# Substitutions in a nanobody against a divergent AAA domain protein

The surface covered by this nanobody centers on a helical stretch of its target, a divergent AAA domain protein from Coriobacteriia. The stretch runs from a cluster of glutamates through a glutamine to a small nonpolar patch, with arginines on the neighboring strands and loops. All structures and binding effects described here come from calculation, and only experiments could confirm them.

Target sequence, possibly one domain of the full protein: MQLPLDNNDPGFFAEADENQYFDRKSARLNPKETARHICAFANASGGKLVIGIEDDGTVTGFKRGGARSIEEFEQAALAGCEPVPEVHPARIPVTNSRGEDDRILVLEISPSSGHVISRRSDKAVFLR

Starting nanobody: EVQLVESGGGLVQAGGSLRLSCVASGIDVSDDALAWYRQPPGNERDWVATIRSDKTLYADSVKGRFTVSRDNAKNTLYLQMNSLEPEDTATYYCWDLDGKIWGQGTLVTVSS

Residues are numbered sequentially along each chain, without an antibody numbering scheme.

In the starting model, binder Tyr37 hydrogen-bonds to target Glu74 and Gln75. Binder Trp47, Trp95 and Trp102 lie along the helix, and binder Glu44 pairs with target Arg91 and Arg103. The binder's CDR2 loop covers target Leu78, while CDR3 reaches target Glu72, Gln75 and Ala79. Each mutant is made from the best design so far, called the template, and compared with it.

## G99N and K100L

This pair of CDR3 substitutions is predicted to be advantageous. Binder Lys100 forms a salt bridge with target Glu72, but it also sits near the positive charge of target Arg68. Leu100 gives up the bridge while still resting against Glu72. Position 99 has no lasting contact with the target as either glycine or asparagine. Elsewhere, binder Asp98 gains a salt bridge with target Arg120 and binder Glu44 settles against target Arg91, while binder Thr50 loses its packing with target Gln75.

A neutral side chain may suit this spot because it keeps the contact without the repulsion. Since the substitutions arrive together, neither can take the credit alone. Both enter the template.

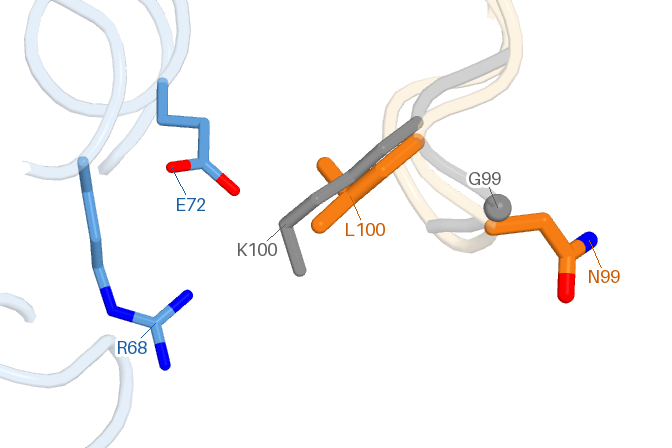
G99N and K100L near target Arg68 and Glu72, with old side chains in gray, new ones in orange and target residues in blue. In every panel, a dashed line is a polar contact in that particular model; only those that persist from model to model count as bonds in the text.

## L97I

The calculation favors L97I. In the template, CDR3 residue Leu97 lies against target Gln75, and isoleucine does the same, so the contacts do not explain the gain. Isoleucine branches closer to the backbone, which might improve the fit or steady the loop. Ile97 is carried forward.

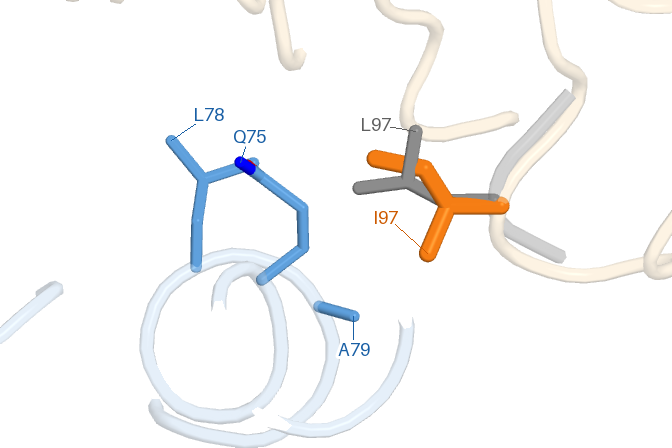
L97I beside target Gln75, Leu78 and Ala79.

## D28T

D28T is predicted to be tolerated, with no real change. Neither aspartate nor threonine at this CDR1 position holds a contact with the target, so removing the charge probably has little to act on. The template keeps Asp28.

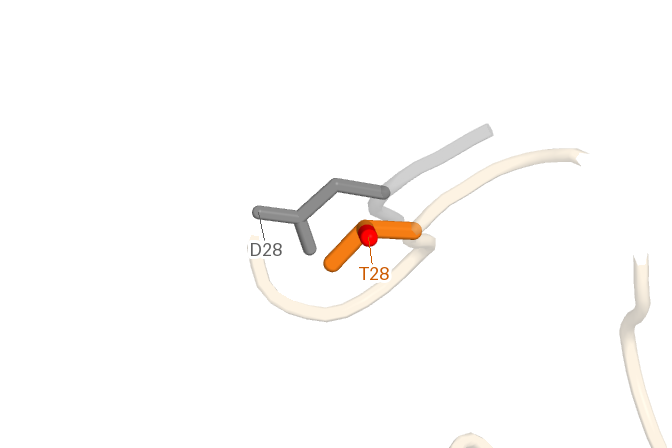
D28T, with no target residue near enough to be drawn.

## T50S

Replacing CDR2 residue Thr50 with serine is predicted to be advantageous. Threonine hydrogen-bonds to target Gln75 and touches target Leu78. Serine, smaller by a methyl group, keeps the hydrogen bond and leaves Leu78, which binder Ala33 now meets. Binder Arg52 also shifts, gaining a hydrogen bond to the backbone of target Ala79 while losing one to the backbone of target Cys81 and a salt bridge with target Glu82.

The hydroxyl appears to be the useful part of this side chain, and shedding the methyl may let its neighbors settle around Leu78. Ser50 joins the template.

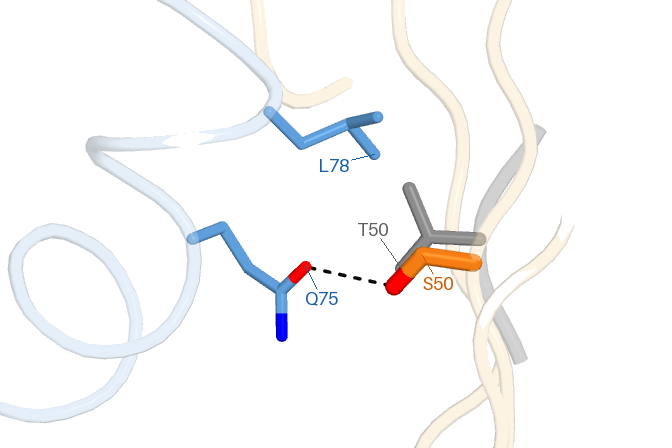
T50S beside target Gln75 and Leu78.

## A33P

The calculation treats A33P, in CDR1, as tolerated. Alanine touches target Leu78, and the proline ring reaches both Leu78 and Ala79. Binder Asp31 gains a backbone hydrogen bond with target Arg120, and binder Arg52 swings from target Ala79 back to Cys81 and Glu82. These extra contacts bring no net predicted benefit, so Ala33 stays.

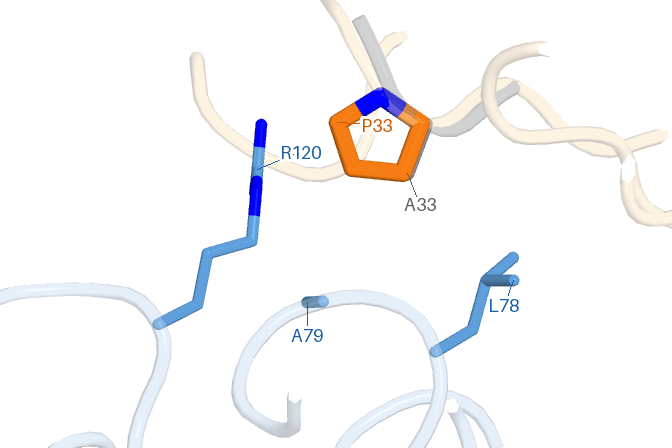
A33P near target Leu78, Ala79 and Arg120.

## L57P

L57P is predicted to be tolerated, leaving the design about level. Leu57 in CDR2 leans on target Leu78, whereas proline makes no steady contact. Other binder residues also cover Leu78, which may be why this contact is dispensable. The template is unchanged.

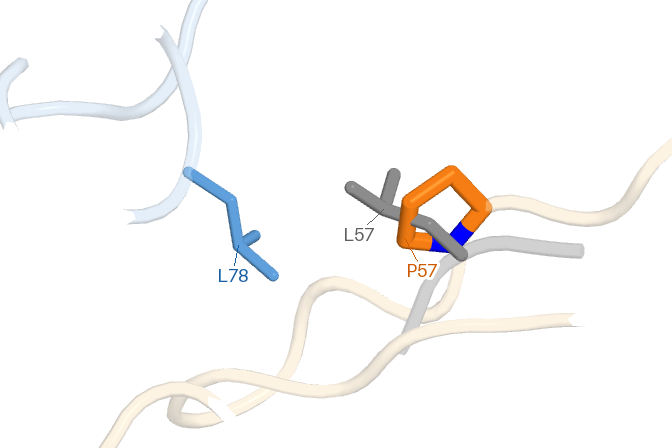
L57P near target Leu78.

## S30E

The calculation neither favors nor disfavors S30E. This CDR1 position stays clear of the target as serine and as glutamate, so the added charge finds no partner there. Ser30 is retained.

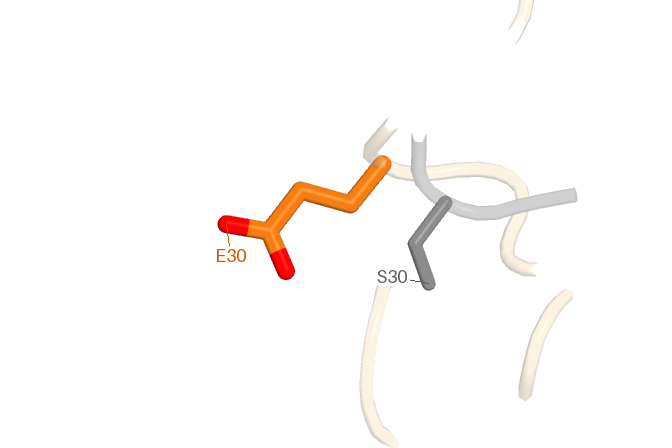
S30E, with no target residue close enough to appear.

## D98G

Removing the side chain of CDR3 residue Asp98 is predicted to be tolerated. In the current template the aspartate only grazes target Ala79, and its earlier salt bridge with target Arg120 is absent. Glycine makes no lasting contact. Binder Arg52 again trades target Ala79 for Cys81 and Glu82, which suggests that its two arrangements are of similar worth. The template keeps Asp98.

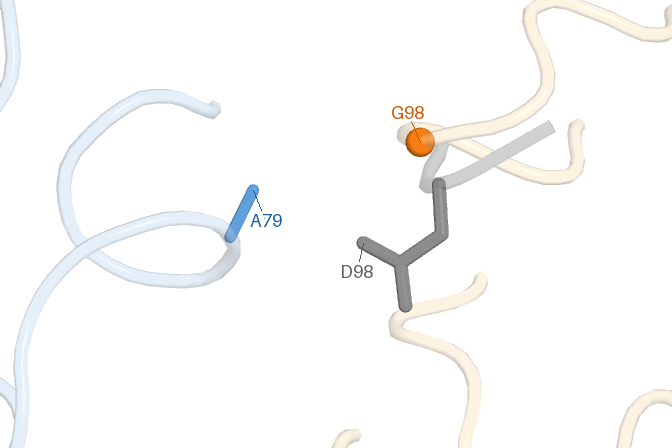
D98G near target Ala79.

## L34E

L34E comes out as tolerated, with about the same predicted result as the template. Leucine and glutamate at this CDR1 position both just brush target Leu78. Nearby, binder Asp31 gains a backbone hydrogen bond with target Arg120, binder Ala33 reaches target Ala79, and binder Arg52 moves a backbone bond from target Ala79 to Cys81.

This position usually points into a nanobody's core, so a charge here could carry a folding cost that the interface does not reveal. Leu34 stays.

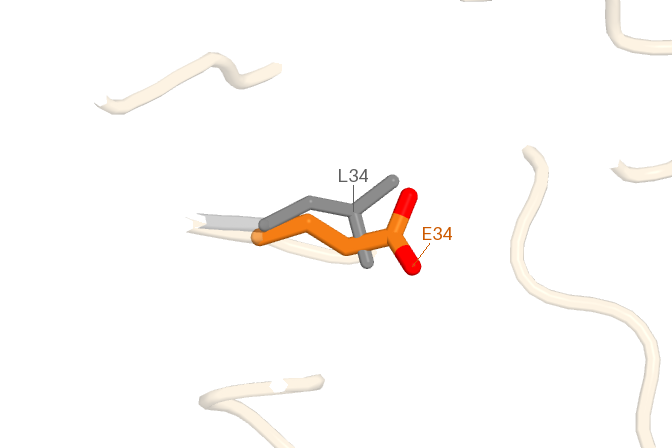
L34E, with no target residue within drawing range.

## S50W and R52K

Together, these CDR2 substitutions are predicted to be severely damaging. Binder Ser50 hydrogen-bonds to target Gln75, whereas the bulky tryptophan lies against target Leu78 without that bond. Lysine at position 52 still touches target Leu78 and Arg120, and remains close to the like charge of Arg120, but it loses arginine's hydrogen bonds to the backbone of Leu78 and Ala79. Binder Lys55 also comes away from target Val84.

Arginine's flat guanidinium group can bridge neighboring backbone carbonyls more readily than lysine's amine. The lost bonds and added bulk are both plausible causes, and this mutant cannot separate them. Neither substitution is kept.

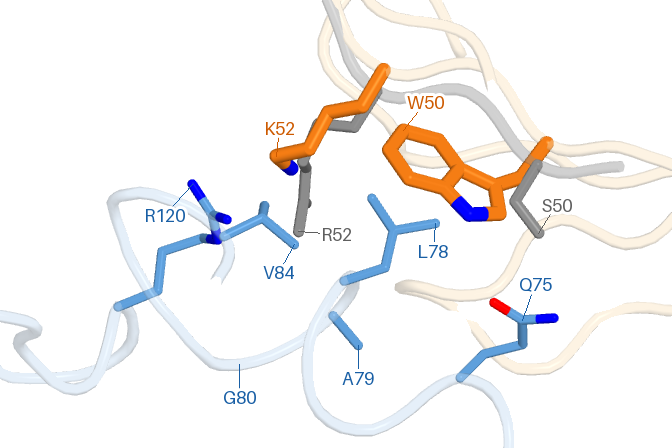
S50W and R52K among target Gln75, Leu78, Ala79, Gly80, Val84 and Arg120.

## S50D

The calculation strongly disfavors S50D. The template's serine hydrogen-bonds to target Gln75, but with aspartate the complex cannot be placed reliably, so its contacts are unknown. A carboxylate is costly to bury and would face an already acidic helix, which may explain the result. Alongside the threonine and tryptophan variants, this suggests that position 50 suits a small, neutral hydrogen-bonding group. The template retains Ser50.

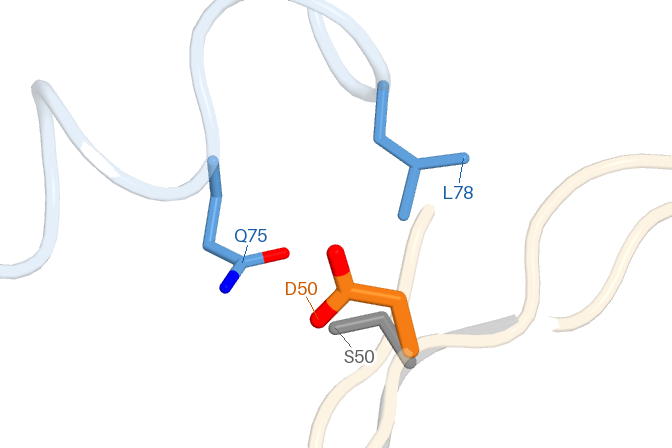
S50D laid onto the earlier design's pose, near target Gln75 and Leu78.

## I51W and R52P

A large loss is predicted for this CDR2 pair, making it heavily damaging. Binder Ile51 only skims target Leu78, and tryptophan finds no stable contact. Proline at position 52 still touches Leu78, but it cannot donate arginine's hydrogen bonds and no longer reaches target Arg120. Binder Trp47, Lys55 and Leu57 also lose their contacts with target Gln75, Val84 and Leu78, respectively.

Such widespread losses suggest a distorted or displaced loop, though either substitution could be responsible. Both are dropped.

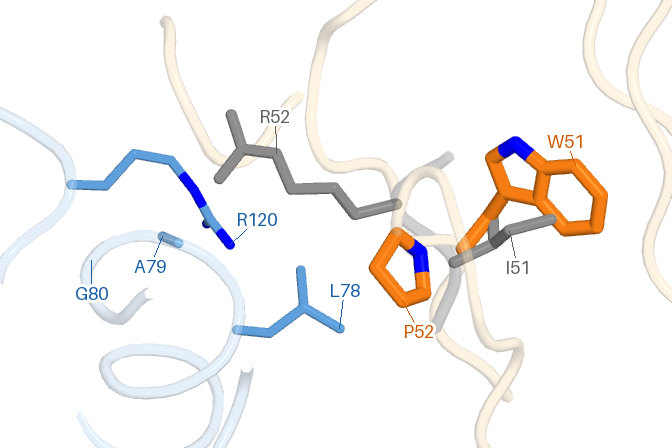
I51W and R52P near target Leu78, Ala79, Gly80 and Arg120.

## L57E

Glutamate at binder position 57 is predicted to be tolerated. The leucine's contact with target Leu78 gives way to faint contacts with target Val84 and Pro85. With proline and glutamate both about level with leucine, this CDR2 position seems to lie on a permissive edge of the interface. Leu57 remains.

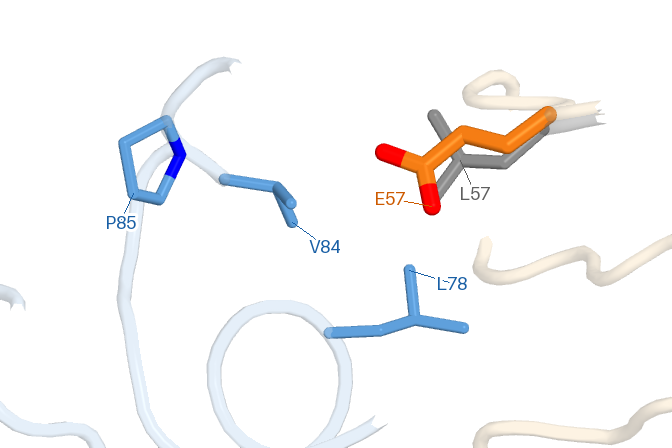
L57E near target Leu78, Val84 and Pro85.

## R52E

R52E is disfavored by the calculation. Reversing this CDR2 charge turns the repulsion with target Arg120 into a salt bridge and preserves the contacts with target Leu78 and Arg120. However, glutamate cannot donate hydrogen bonds to the backbone of target Leu78 and Ala79, and it sits near the like charge of target Glu82.

Because this substitution is made alone, it shows that Arg52 matters in the model. Its backbone bonds are probably worth more than the new salt bridge. The template keeps arginine.

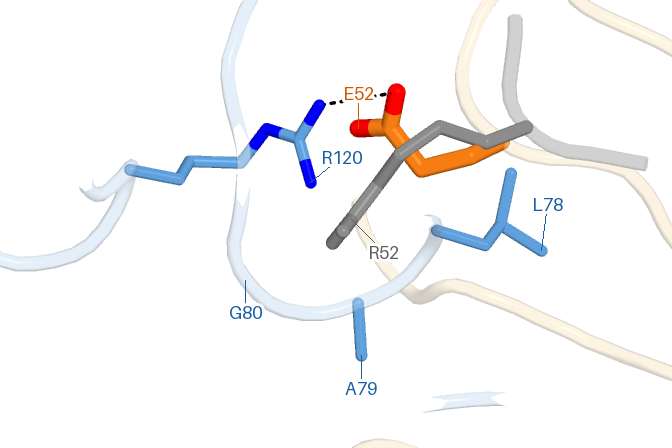
R52E beside target Leu78, Ala79, Gly80 and Arg120.

## I51V

I51V is predicted to be tolerated, with little difference either way. Valine, like isoleucine, is a branched nonpolar residue that makes only glancing contact with target Leu78 from this CDR2 position. Binder Leu57 loses its contact with Leu78, again at no evident cost. Ile51 stays.

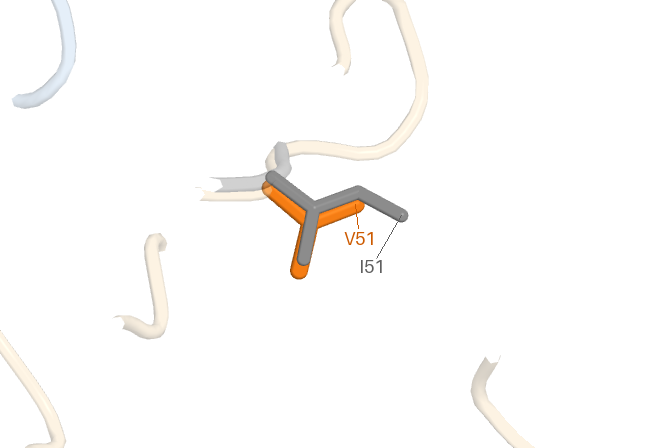
I51V, with no target residue near enough to be shown.

## R52E and K55F

This CDR2 combination is predicted to be damaging. Binder Glu52 again forms a salt bridge with target Arg120 and lacks arginine's bonds to the backbone of target Leu78 and Ala79. Binder Lys55 rests on target Val84, and phenylalanine extends that contact to Leu78, while binder Leu57 lets go of Leu78.

The added nonpolar contact does not rescue the charge reversal, although K55F is untested on its own. The template is unchanged.

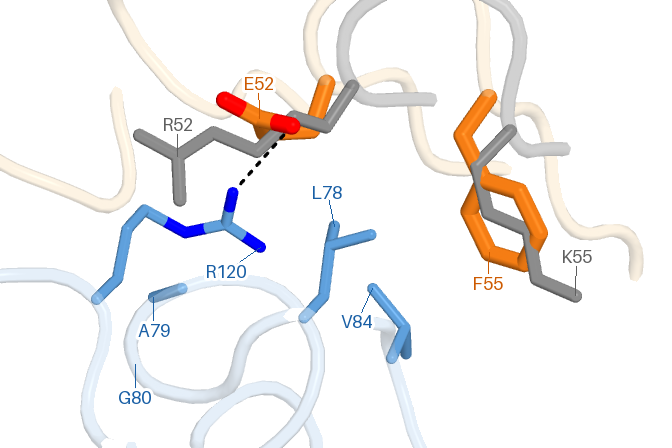
R52E and K55F near target Leu78, Ala79, Gly80, Val84 and Arg120.

## The resulting design

The best design carries T50S, L97I, G99N and K100L. The calculation favors it over the starting nanobody by a wide margin and models its interface with confidence.

Final nanobody: EVQLVESGGGLVQAGGSLRLSCVASGIDVSDDALAWYRQPPGNERDWVASIRSDKTLYADSVKGRFTVSRDNAKNTLYLQMNSLEPEDTATYYCWDIDNLIWGQGTLVTVSS

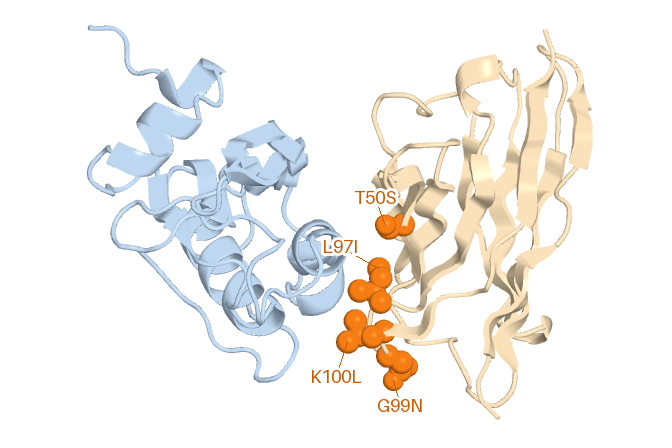
The whole final complex, with the target in pale blue, the binder in pale orange and side chains that differ from the start as orange spheres.

## What this target wants from a binder

The predictions favor a binder that closely covers the target helix from Glu71 to Ala79. Binder Tyr37, Trp47, Trp95 and Trp102 supply aromatic surface, with Tyr37 hydrogen-bonding to target Glu74 and Gln75. Binder Glu44 and Asp46 pair with target Arg91, and Glu44 also reaches target Arg103. These residues carry much of the modelled interface, but none is varied here.

Among the tested binder positions, the predictions favor a small hydroxyl at 50, facing target Gln75, and arginine at 52, bonding to the target backbone around Leu78. They prefer isoleucine to leucine at 97, and favor leucine at 100, against target Glu72, when it comes with Asn99. Positions 28, 30, 33, 34, 57 and 98 accept the substitutions tried without gain, as does 51 with valine.

The calculations argue against an acid at binder position 50 or 52, even when the latter gains a salt bridge. They also disfavor tryptophan at 50 or 51 combined with the loss of Arg52. On this surface, preserving the CDR2 hydrogen bonds appears to matter more than adding contacts.